# Side-chain replacements in a minibinder for a bacterial lipoprotein

## The starting design

The target is an ABC-type transport auxiliary lipoprotein component domain-containing protein from Sphaerotilaceae, and the binder has 89 residues. Every structure and outcome described here is computed, not measured.

Target sequence: MPGMIDRRPARPLRSMPALLAAMACALLAGCGTPARPLESSLTDMESLQLRSWLSPQLRRNIDLLPVSGGQETSRWWGSRINAMTLNQTYQESLRRLGLMPDVPDTGRYQLQVEVLALAQPNVPVLPEVAISVRYTLTERAAGGGKVLYQRTLRTTQKAGVDDSLNPSEQLRIATEAALRNNIADLIRDLASLSLPV

Starting binder: MTKKELYEEMSKEMKELFDEAIEVAEEMPPAPPNENYGIFIYYDDGGDEDPFNGKPPNADEEIDKKIKALKKKFKRIRKKYEKKFKELQ

The predicted pose of the binder on its target:
């Protein structure tokens, strides 16, 4: 019977719902992806260079206090930095520099990190991400610690240097770089400290 | 004036606004650890969204006034350039 097999479906053309779903997925994938901890932390090469400048008193001696700042927002088209990402980023950077103690809460020093501001301009308008972070390094002591370093560091990074097709990806990459550079500036400042033995 | 030149002019004014907003954020007292601090996350996407999302938990009345002034300035700049972009069409 020649009619026992239908002609192939004339349309794999329930394509409208599939196309809409694919476009929605692409838009969601490109919009508002949060900064990634490893890409926001110091690279291995940066860590090796900066590590050689740090005084021995800091080695395995910095307890990182929980980072404050960041935002978990319903903004679906901007890059976010949330508290989990920030804590992971600073922990990874300090660990790569050999600054974290082997046992938590045993460091001679405590580092407080406060993310104060993040500016992410629209990509069609000259995009430049800025991040401002306040750092406080205290020496642990009974009866209250002494502040050895306190500074607000501001770093910027232009987005779109590589002209990614996705504006949210451009902003994410710039945000990661701005944060990484902010951390590098902190470490350069710490390397310049005169610390008692 | 070209469309590119107008975008550059707007970008300069928005950058000045964002720098001022960052200075206000830097005046704030410390927030408790692990808190989603009401940070100023600022961006301009050409949309209607308020770039000053959230109020920092440590903001006092003086800082609140500064934030309100920054929001008014943002709306003025956006309206100014929306008009200028329409005039290029």
């Amino acid at each position: 019977m020649p009619g026992m097999i239908d002609r192939r479906p004339a349309r794999p053309l329930r394509s409208m719902p599939a196309l809409l779903a694919a476009m929605a997925c692409a838009l969601l994938a490109g919009c508002g992806t949060p900064a990634r901890p490893l890409e926001s932390s110091l690279t291995d090469m940066e860590s090796l260079q900066l590590r050689s400048w740090l005084s021995p008193q800091l080695r395995r001696n910095i307890d990182l206090l929980p980072v404050s700042g960041g935002q978990e927002t319903s903004r679906w088209w901007g890059s976010r930095i949330n508290a989990m990402t920030l804590n992971q980023t600073y922990q990874e950077s300090l660990r790569r520099l050999g600054l974290m103690p082997d046992v938590p809460d045993t460091g001679r020093y405590q580092l407080q990190v406060e993310v104060l501001a993040l500016a992410q301009p629209n990509v069609p308008v000259l995009p430049e991400v800025a991040i401002s972070v306040r750092y406080t390094l205290t020496e642990r002591a009974a009866g209250g610690g002494k502040v050895l370093y306190q500074r607000t560091l501001r770093t910027t990074q232009k987005a779109g240097v590589d002209d990614s097709l996705n504006p949210s990806e451009q902003l994410r990459i710039a945000t990661e770089a701005a944060l990484r550079n902010n951390i590098a500036d902190l470490i350069r400042d710490l390397a310049s400290l005169s610390l008692p033995v | 004036m070209t469309k590119k030149e107008l975008y550059e002019e707007m970008s300069k004014e928005m950058k000045e606004l964002f720098d001022e907003a960052i200075e206000v954020a830097e005046e704030m007292p410390p927030a408790p650890p692990n808190e989603n601090y009401g940070i100023f996350i600022y961006y301009d996407d050409g949309g209607d969204e308020d770039p000053f999302n959230g109020k920092p938990p440590n903001a006092d009345e003086e800082i609140d006034k500064k934030i309100k002034a920054l929001k008014k300035k943002f709306k003025r700049i956006r309206k100014k350039y929306e008009k200028k972009f329409k005039e290029l069409q």

The binder's first helix lies across the target's strands, with F18 against target A119 and P121, and E26 forming a salt bridge with target R154. The following loop runs along target P66 to G69, and the binder's first strand makes backbone hydrogen bonds to target L118 and N122.

## Design 1: E23->D and N34->G

Binder E23, in the helix, grazes target R154. Loop residue N34 rests on target P66 and bonds to the V67 backbone.

The modelled interface improves, and this becomes the running best. The binder resettles, with D23 forming a salt bridge to R154 and G34 hydrogen-bonding to P66 and S68. Glycine's flexibility may let the loops fit more closely, though either replacement could be responsible.

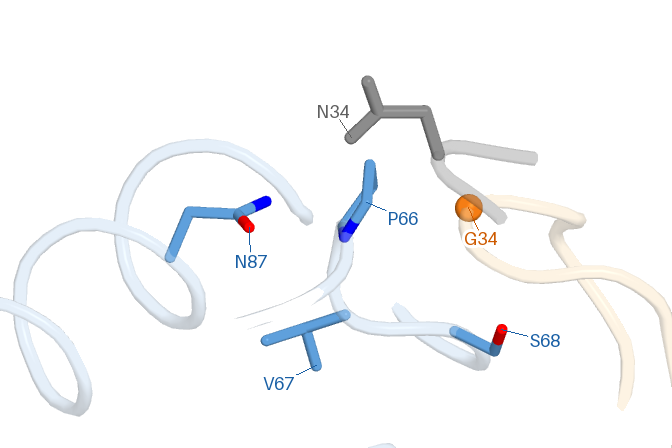
N34->G beside target P66, V67 and S68, with the old side chain gray, the new one orange and target residues blue. Throughout, dashed lines are the polar contacts of just the one model drawn; the text counts only contacts that most of the models share.

## Design 2: N36->D and D45->A

Both are binder loop positions: N36 lies against target Q71, and D45 brushes target N122 to P124.

Predicted affinity is lower. D36 hydrogen-bonds to G69 and Q71, and A45 meets N122, but the binder moves and its P32 to G34 stretch loses contacts. The new bonds apparently fail to repay that loss.

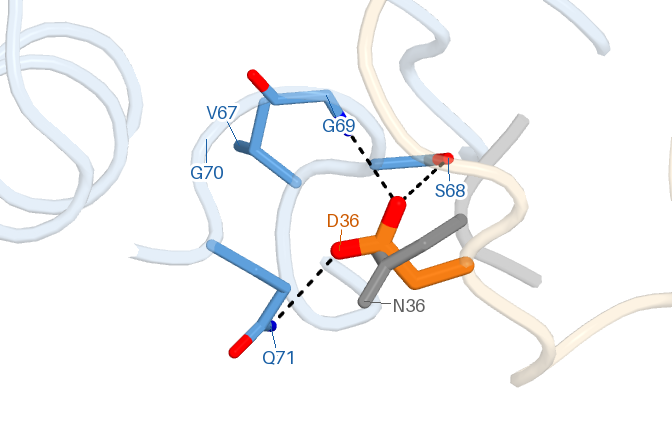
N36->D near target G69 and Q71, with the old binder overlaid on the new pose.

## Design 3: E35->A, I39->R and D44->E

The binder's E35 backbone bonds to target G69. In the first strand, I39 pairs with target L116 and L118, while D44 skims N122.

The calculation disfavors this design. E44 reaches target W77, but the binder shifts, and A35 and R39 lose their predecessors' backbone bonds. Isoleucine favors strand geometry, so replacing it may loosen the pairing.

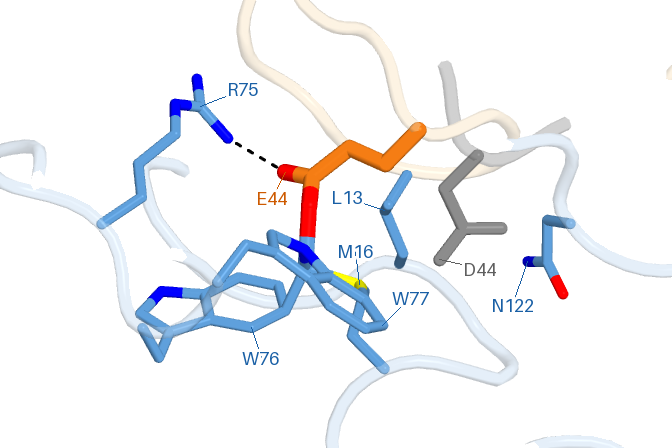
D44->E with target W77 and N122.

## Design 4: N36->P and P51->Y

Binder N36 contacts target Q71, while P51, in the second strand, makes no lasting contact.

Predicted affinity is higher, and both replacements enter the running best. P36 only brushes target G69 and Q71, and Y51 just reaches E72, so their direct contacts explain little. Proline may stiffen the loop, and tyrosine generally suits a strand better than proline does.

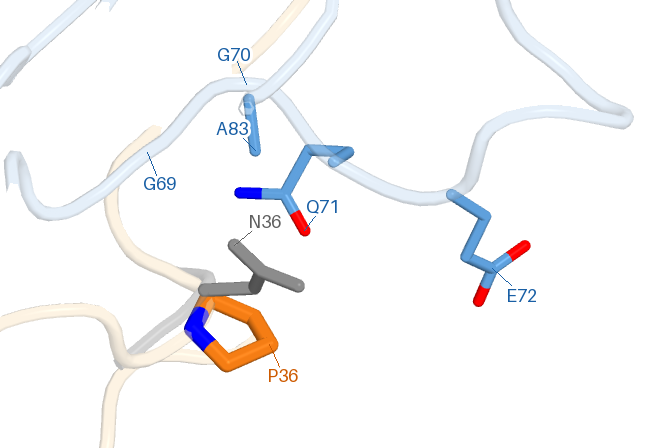
N36->P beside target G69, G70 and Q71.

## Design 5: F18->N, M28->E and P30->S

Helix residue F18 covers target A117, L118, A119 and A130. In the binder's loop, the M28 backbone bonds to target R134, and P30 grazes E114 and R134.

The modelled interface deteriorates. E28 keeps the backbone bond and S30 hydrogen-bonds to E114 and R134, but N18 merely brushes target P121. Uncovering the nonpolar patch beneath the phenylalanine is the likeliest cost.

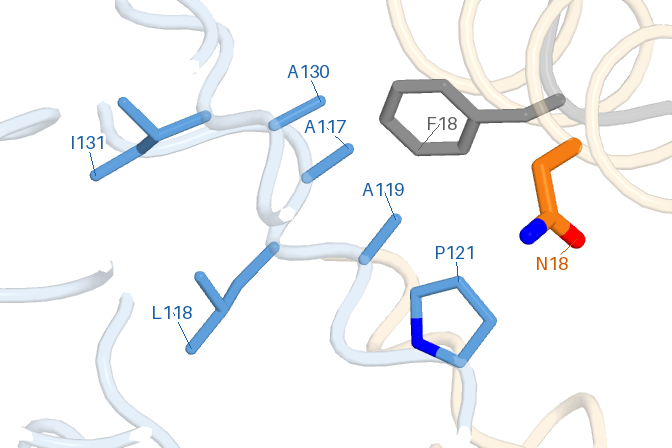
F18->N over target A117, A119, P121 and A130.

## Design 6: Y43->N and D45->E

Binder Y43 pairs with the backbone of target Q120 and N122 and leans on P121 and V123. D45 rests against target P124.

This pair is disfavored by the calculation. In an altered pose, N43 touches only N122 and E45 has no persistent partner. The aromatic ring probably helps hold this end of the strand in register.

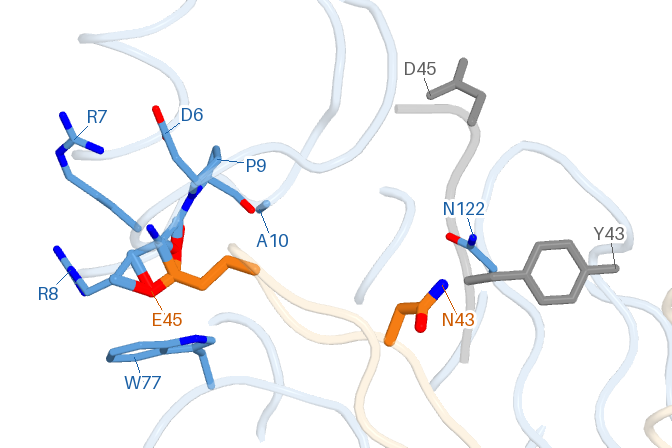
Y43->N and D45->E near target W77 and N122, with the old binder overlaid on the new pose.

## Design 7: F40->E and N53->H

Strand residue F40 nestles among target G69, Q71, V115 and L118. The binder's N53 hydrogen-bonds to Q71.

Predicted affinity falls. E40 gains a salt bridge to target R80 and a bond to the Q71 backbone, but leaves G69 and V115; H53 touches Q71 without a hydrogen bond. Polar gains seem a poor exchange for the ring's nonpolar packing.

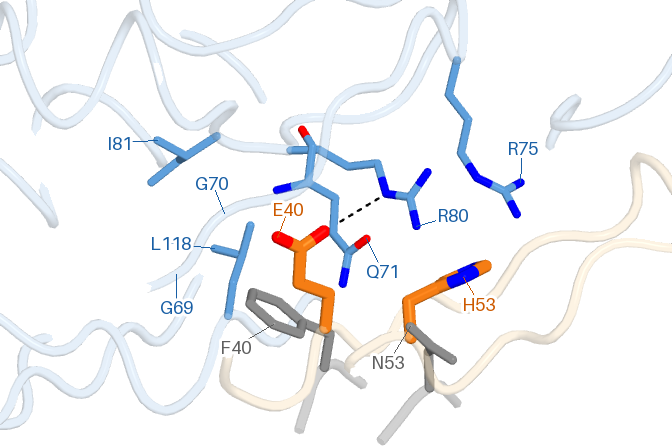
F40->E and N53->H around target Q71, R80 and L118.

## Design 8: Y37->G, Y43->F and N53->Y

Binder Y37 lies against target S68, E114 and L116 and bonds to Q71 and R134. Y43 pairs with target Q120 and N122, and N53 bonds to Q71.

The calculation favors this design, making it the running best. G37 trades the tyrosine's contacts for a backbone bond to target G70. F43 preserves the strand pairing and the V123 contact, while Y53 rests on Q71. A closer backbone fit may be the benefit, but the three effects cannot be separated.

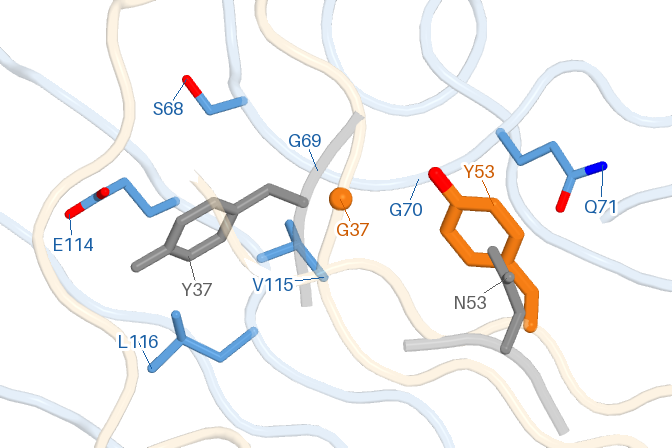
Y37->G and N53->Y near target G70, Q71, E114 and L116.

## Design 9: F40->K and E49->Y

Binder F40 now sits against target G69, G70, V115 and L118, and loop residue E49 grazes target R80.

The modelled interface deteriorates sharply. The binder shifts, K40 makes only glancing contacts, Y49 finds no partner, and the bond from G37 to target G70 disappears. A flexible, charged chain probably cannot fill the site as phenylalanine does.

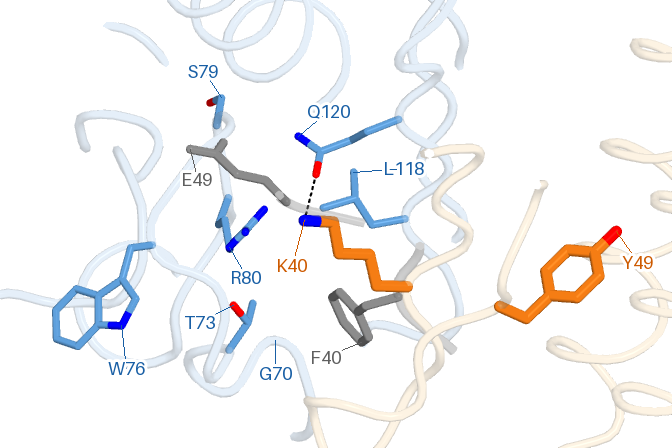
F40->K and E49->Y near target G70, R80 and L118.

## Design 10: M10->Q and Y53->E

Helix residue M10 brushes target V123, and the binder's Y53 lies on target Q71.

Predicted affinity is essentially unchanged, and the running best stays. Neither Q10 nor E53 holds a contact with the target, which suggests that both positions are peripheral.

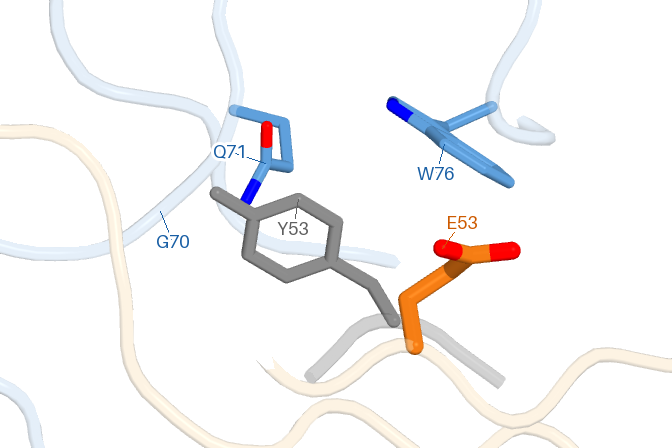
Y53->E near target G70, Q71 and W76.

## Design 11: F40->K, F43->Y and Y51->W

Binder F40 occupies its site beside target V115 and L118, and F43 pairs with target Q120 and N122. Y51 now hydrogen-bonds to target Q71 and lies against W77.

The calculation disfavors the combination. Y43 reproduces the contacts of F43, but K40 leaves V115 and L118 for target G69 and T73, and W51 loses touch with the target. Positions 40 and 51 are therefore the likelier causes.

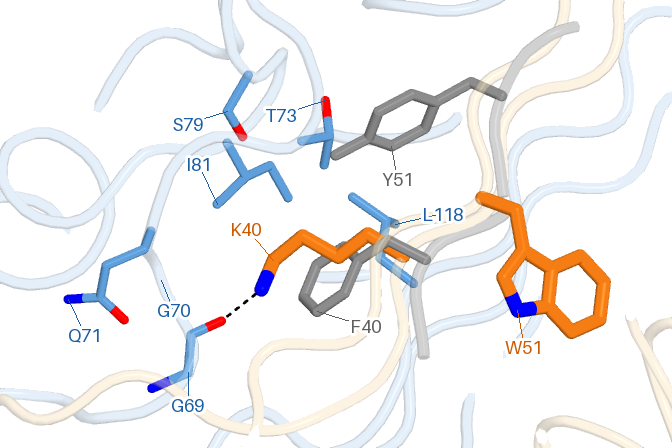
F40->K and Y51->W near target G69, Q71 and T73, with the old binder overlaid on the new pose.

## Design 12: G34->A and Y53->F

Binder G34 hydrogen-bonds through its backbone to target P66 and S68, while Y53 contacts Q71.

Predicted affinity is much lower. A34 touches P66 but makes neither bond, and F53 loses Q71. Since design 10 tolerates losing that Q71 contact, suspicion falls on alanine, whose methyl group may prevent the loop conformation that glycine allows.

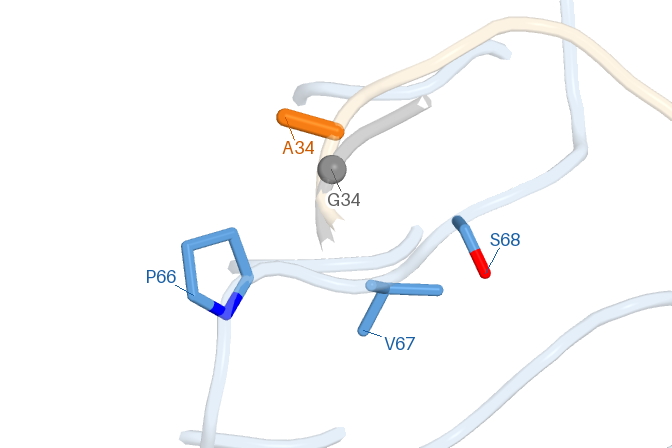
G34->A against target P66, V67 and S68.

## Design 13: I22->Q and Y51->R

Helix residue I22 leans on target R154, and the binder's Y51 engages target Q71 and W77.

This design is strongly disfavored by the calculation. Q22 contacts target S132 and R154, but R51 has no lasting partner. The binder moves, and its F18 slips off target Q120 and P121. Both losing the tyrosine and making the helix face more polar could contribute.

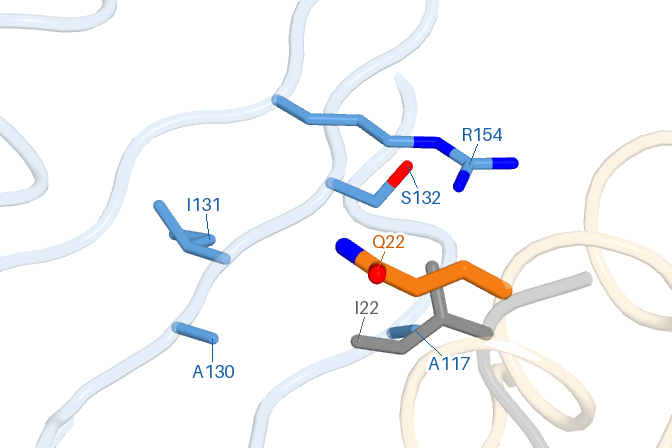
I22->Q near target A117, S132 and R154.

## Design 14: P29->Y, F40->L and Y42->H

The backbone of binder P29 bonds to target R134, and F40 contacts target V115 and L118. Strand residue Y42 lies against target R80, Q120 and L171 and hydrogen-bonds to N122.

The modelled interface deteriorates severely. The binder cannot be placed reliably, so no new contacts can be assigned. Freeing the loop from proline or shrinking either strand side chain might be responsible.

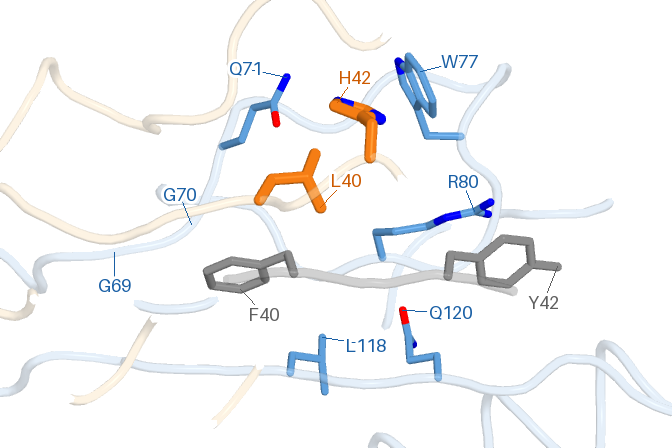
Y42->H and F40->L near target R80, L118 and Q120, with the variant overlaid on the earlier design's pose.

## Design 15: P29->F and Y51->F

Binder P29 bonds to target R134, while Y51 hydrogen-bonds to target Q71 and touches W77.

Predicted affinity drops steeply, and the binder's position is again uncertain. Designs 14 and 15 both exchange P29 for an aromatic residue, hinting that the loop needs proline's constraint. Removing the Y51 hydroxyl may also matter.

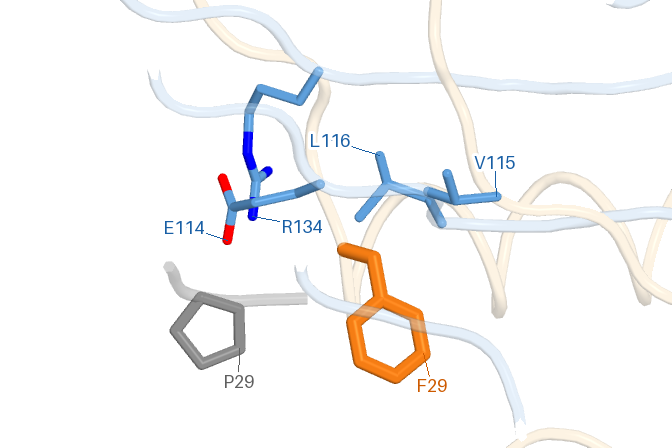
P29->F near target E114, L116 and R134, with the variant overlaid on the earlier design's pose.

## Design 16: E16->K and G37->Y

Helix residue E16 makes no regular contact with the target, and the binder's G37 bonds to the backbone of target G70.

The calculation strongly disfavors this pair. K16 also stays clear of the target. Y37 regains target S68, E114 and L116, but the G70 bond goes, as do the contacts of binder Y42 with target R80 and N122. The bulky ring probably disturbs the neighboring strand, although an indirect effect of the charge reversal remains possible.

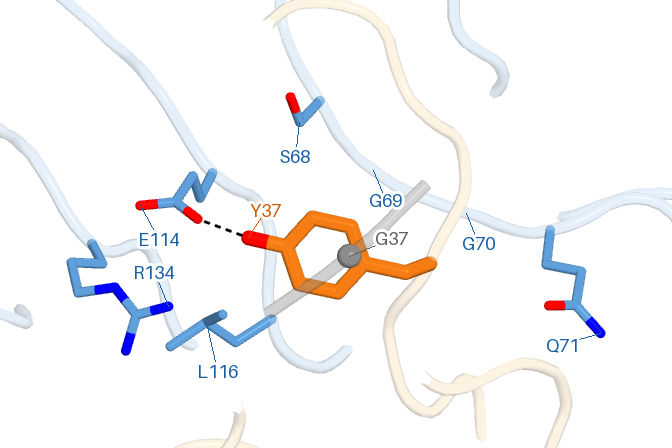
G37->Y among target S68, G70, E114 and L116.

## The overall best design

Design 8 is the overall best, with a confidently modelled interface and a predicted affinity far above that of the start. It carries E23->D, N34->G, N36->P, Y37->G, Y43->F, P51->Y and N53->Y.

Final binder: MTKKELYEEMSKEMKELFDEAIDVAEEMPPAPPGEPGGIFIYFDDGGDEDYFYGKPPNADEEIDKKIKALKKKFKRIRKKYEKKFKELQ

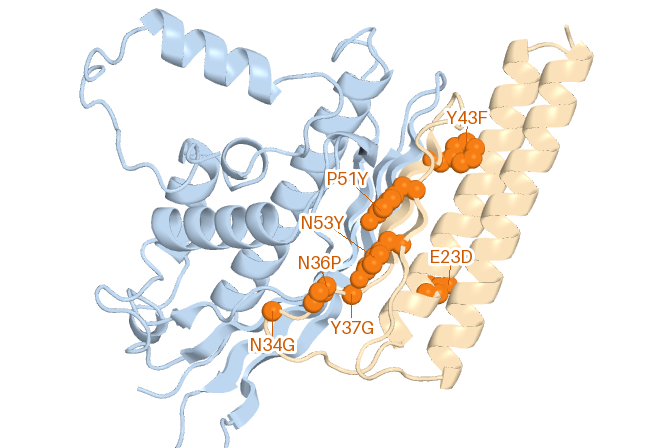
The final complex, with the target pale blue, the binder pale orange and side chains that differ from the start as orange spheres.

## What this target wants from a binder

The predictions favor a binder strand, I39 to F43, paired with the backbone of target L116 to N122. Its preferred side chains are large and mostly nonpolar: phenylalanine at 40 against target V115 and L118, tyrosine at 42 by target R80 and N122, and an aromatic ring at 43. Tyrosine at binder position 51 suits target Q71 and W77, whereas 53 appears more tolerant.

In the binder's helix, the favored pattern is F18 over target A119 and P121, with I22 and the acidic D23 and E26 around target R154. The loop does best with glycine at 34 and 37, bonding to the backbone along target P66 to G70, and with proline at 29 and 36.

The predictions argue against charge at binder position 40, small polar residues at 18 or 43, aromatics at 29, and side chains in place of either glycine. Because the replacements come in groups, these individual preferences remain inferences. Across the designs, an added hydrogen bond or salt bridge rarely seems to compensate for lost backbone pairing or aromatic packing.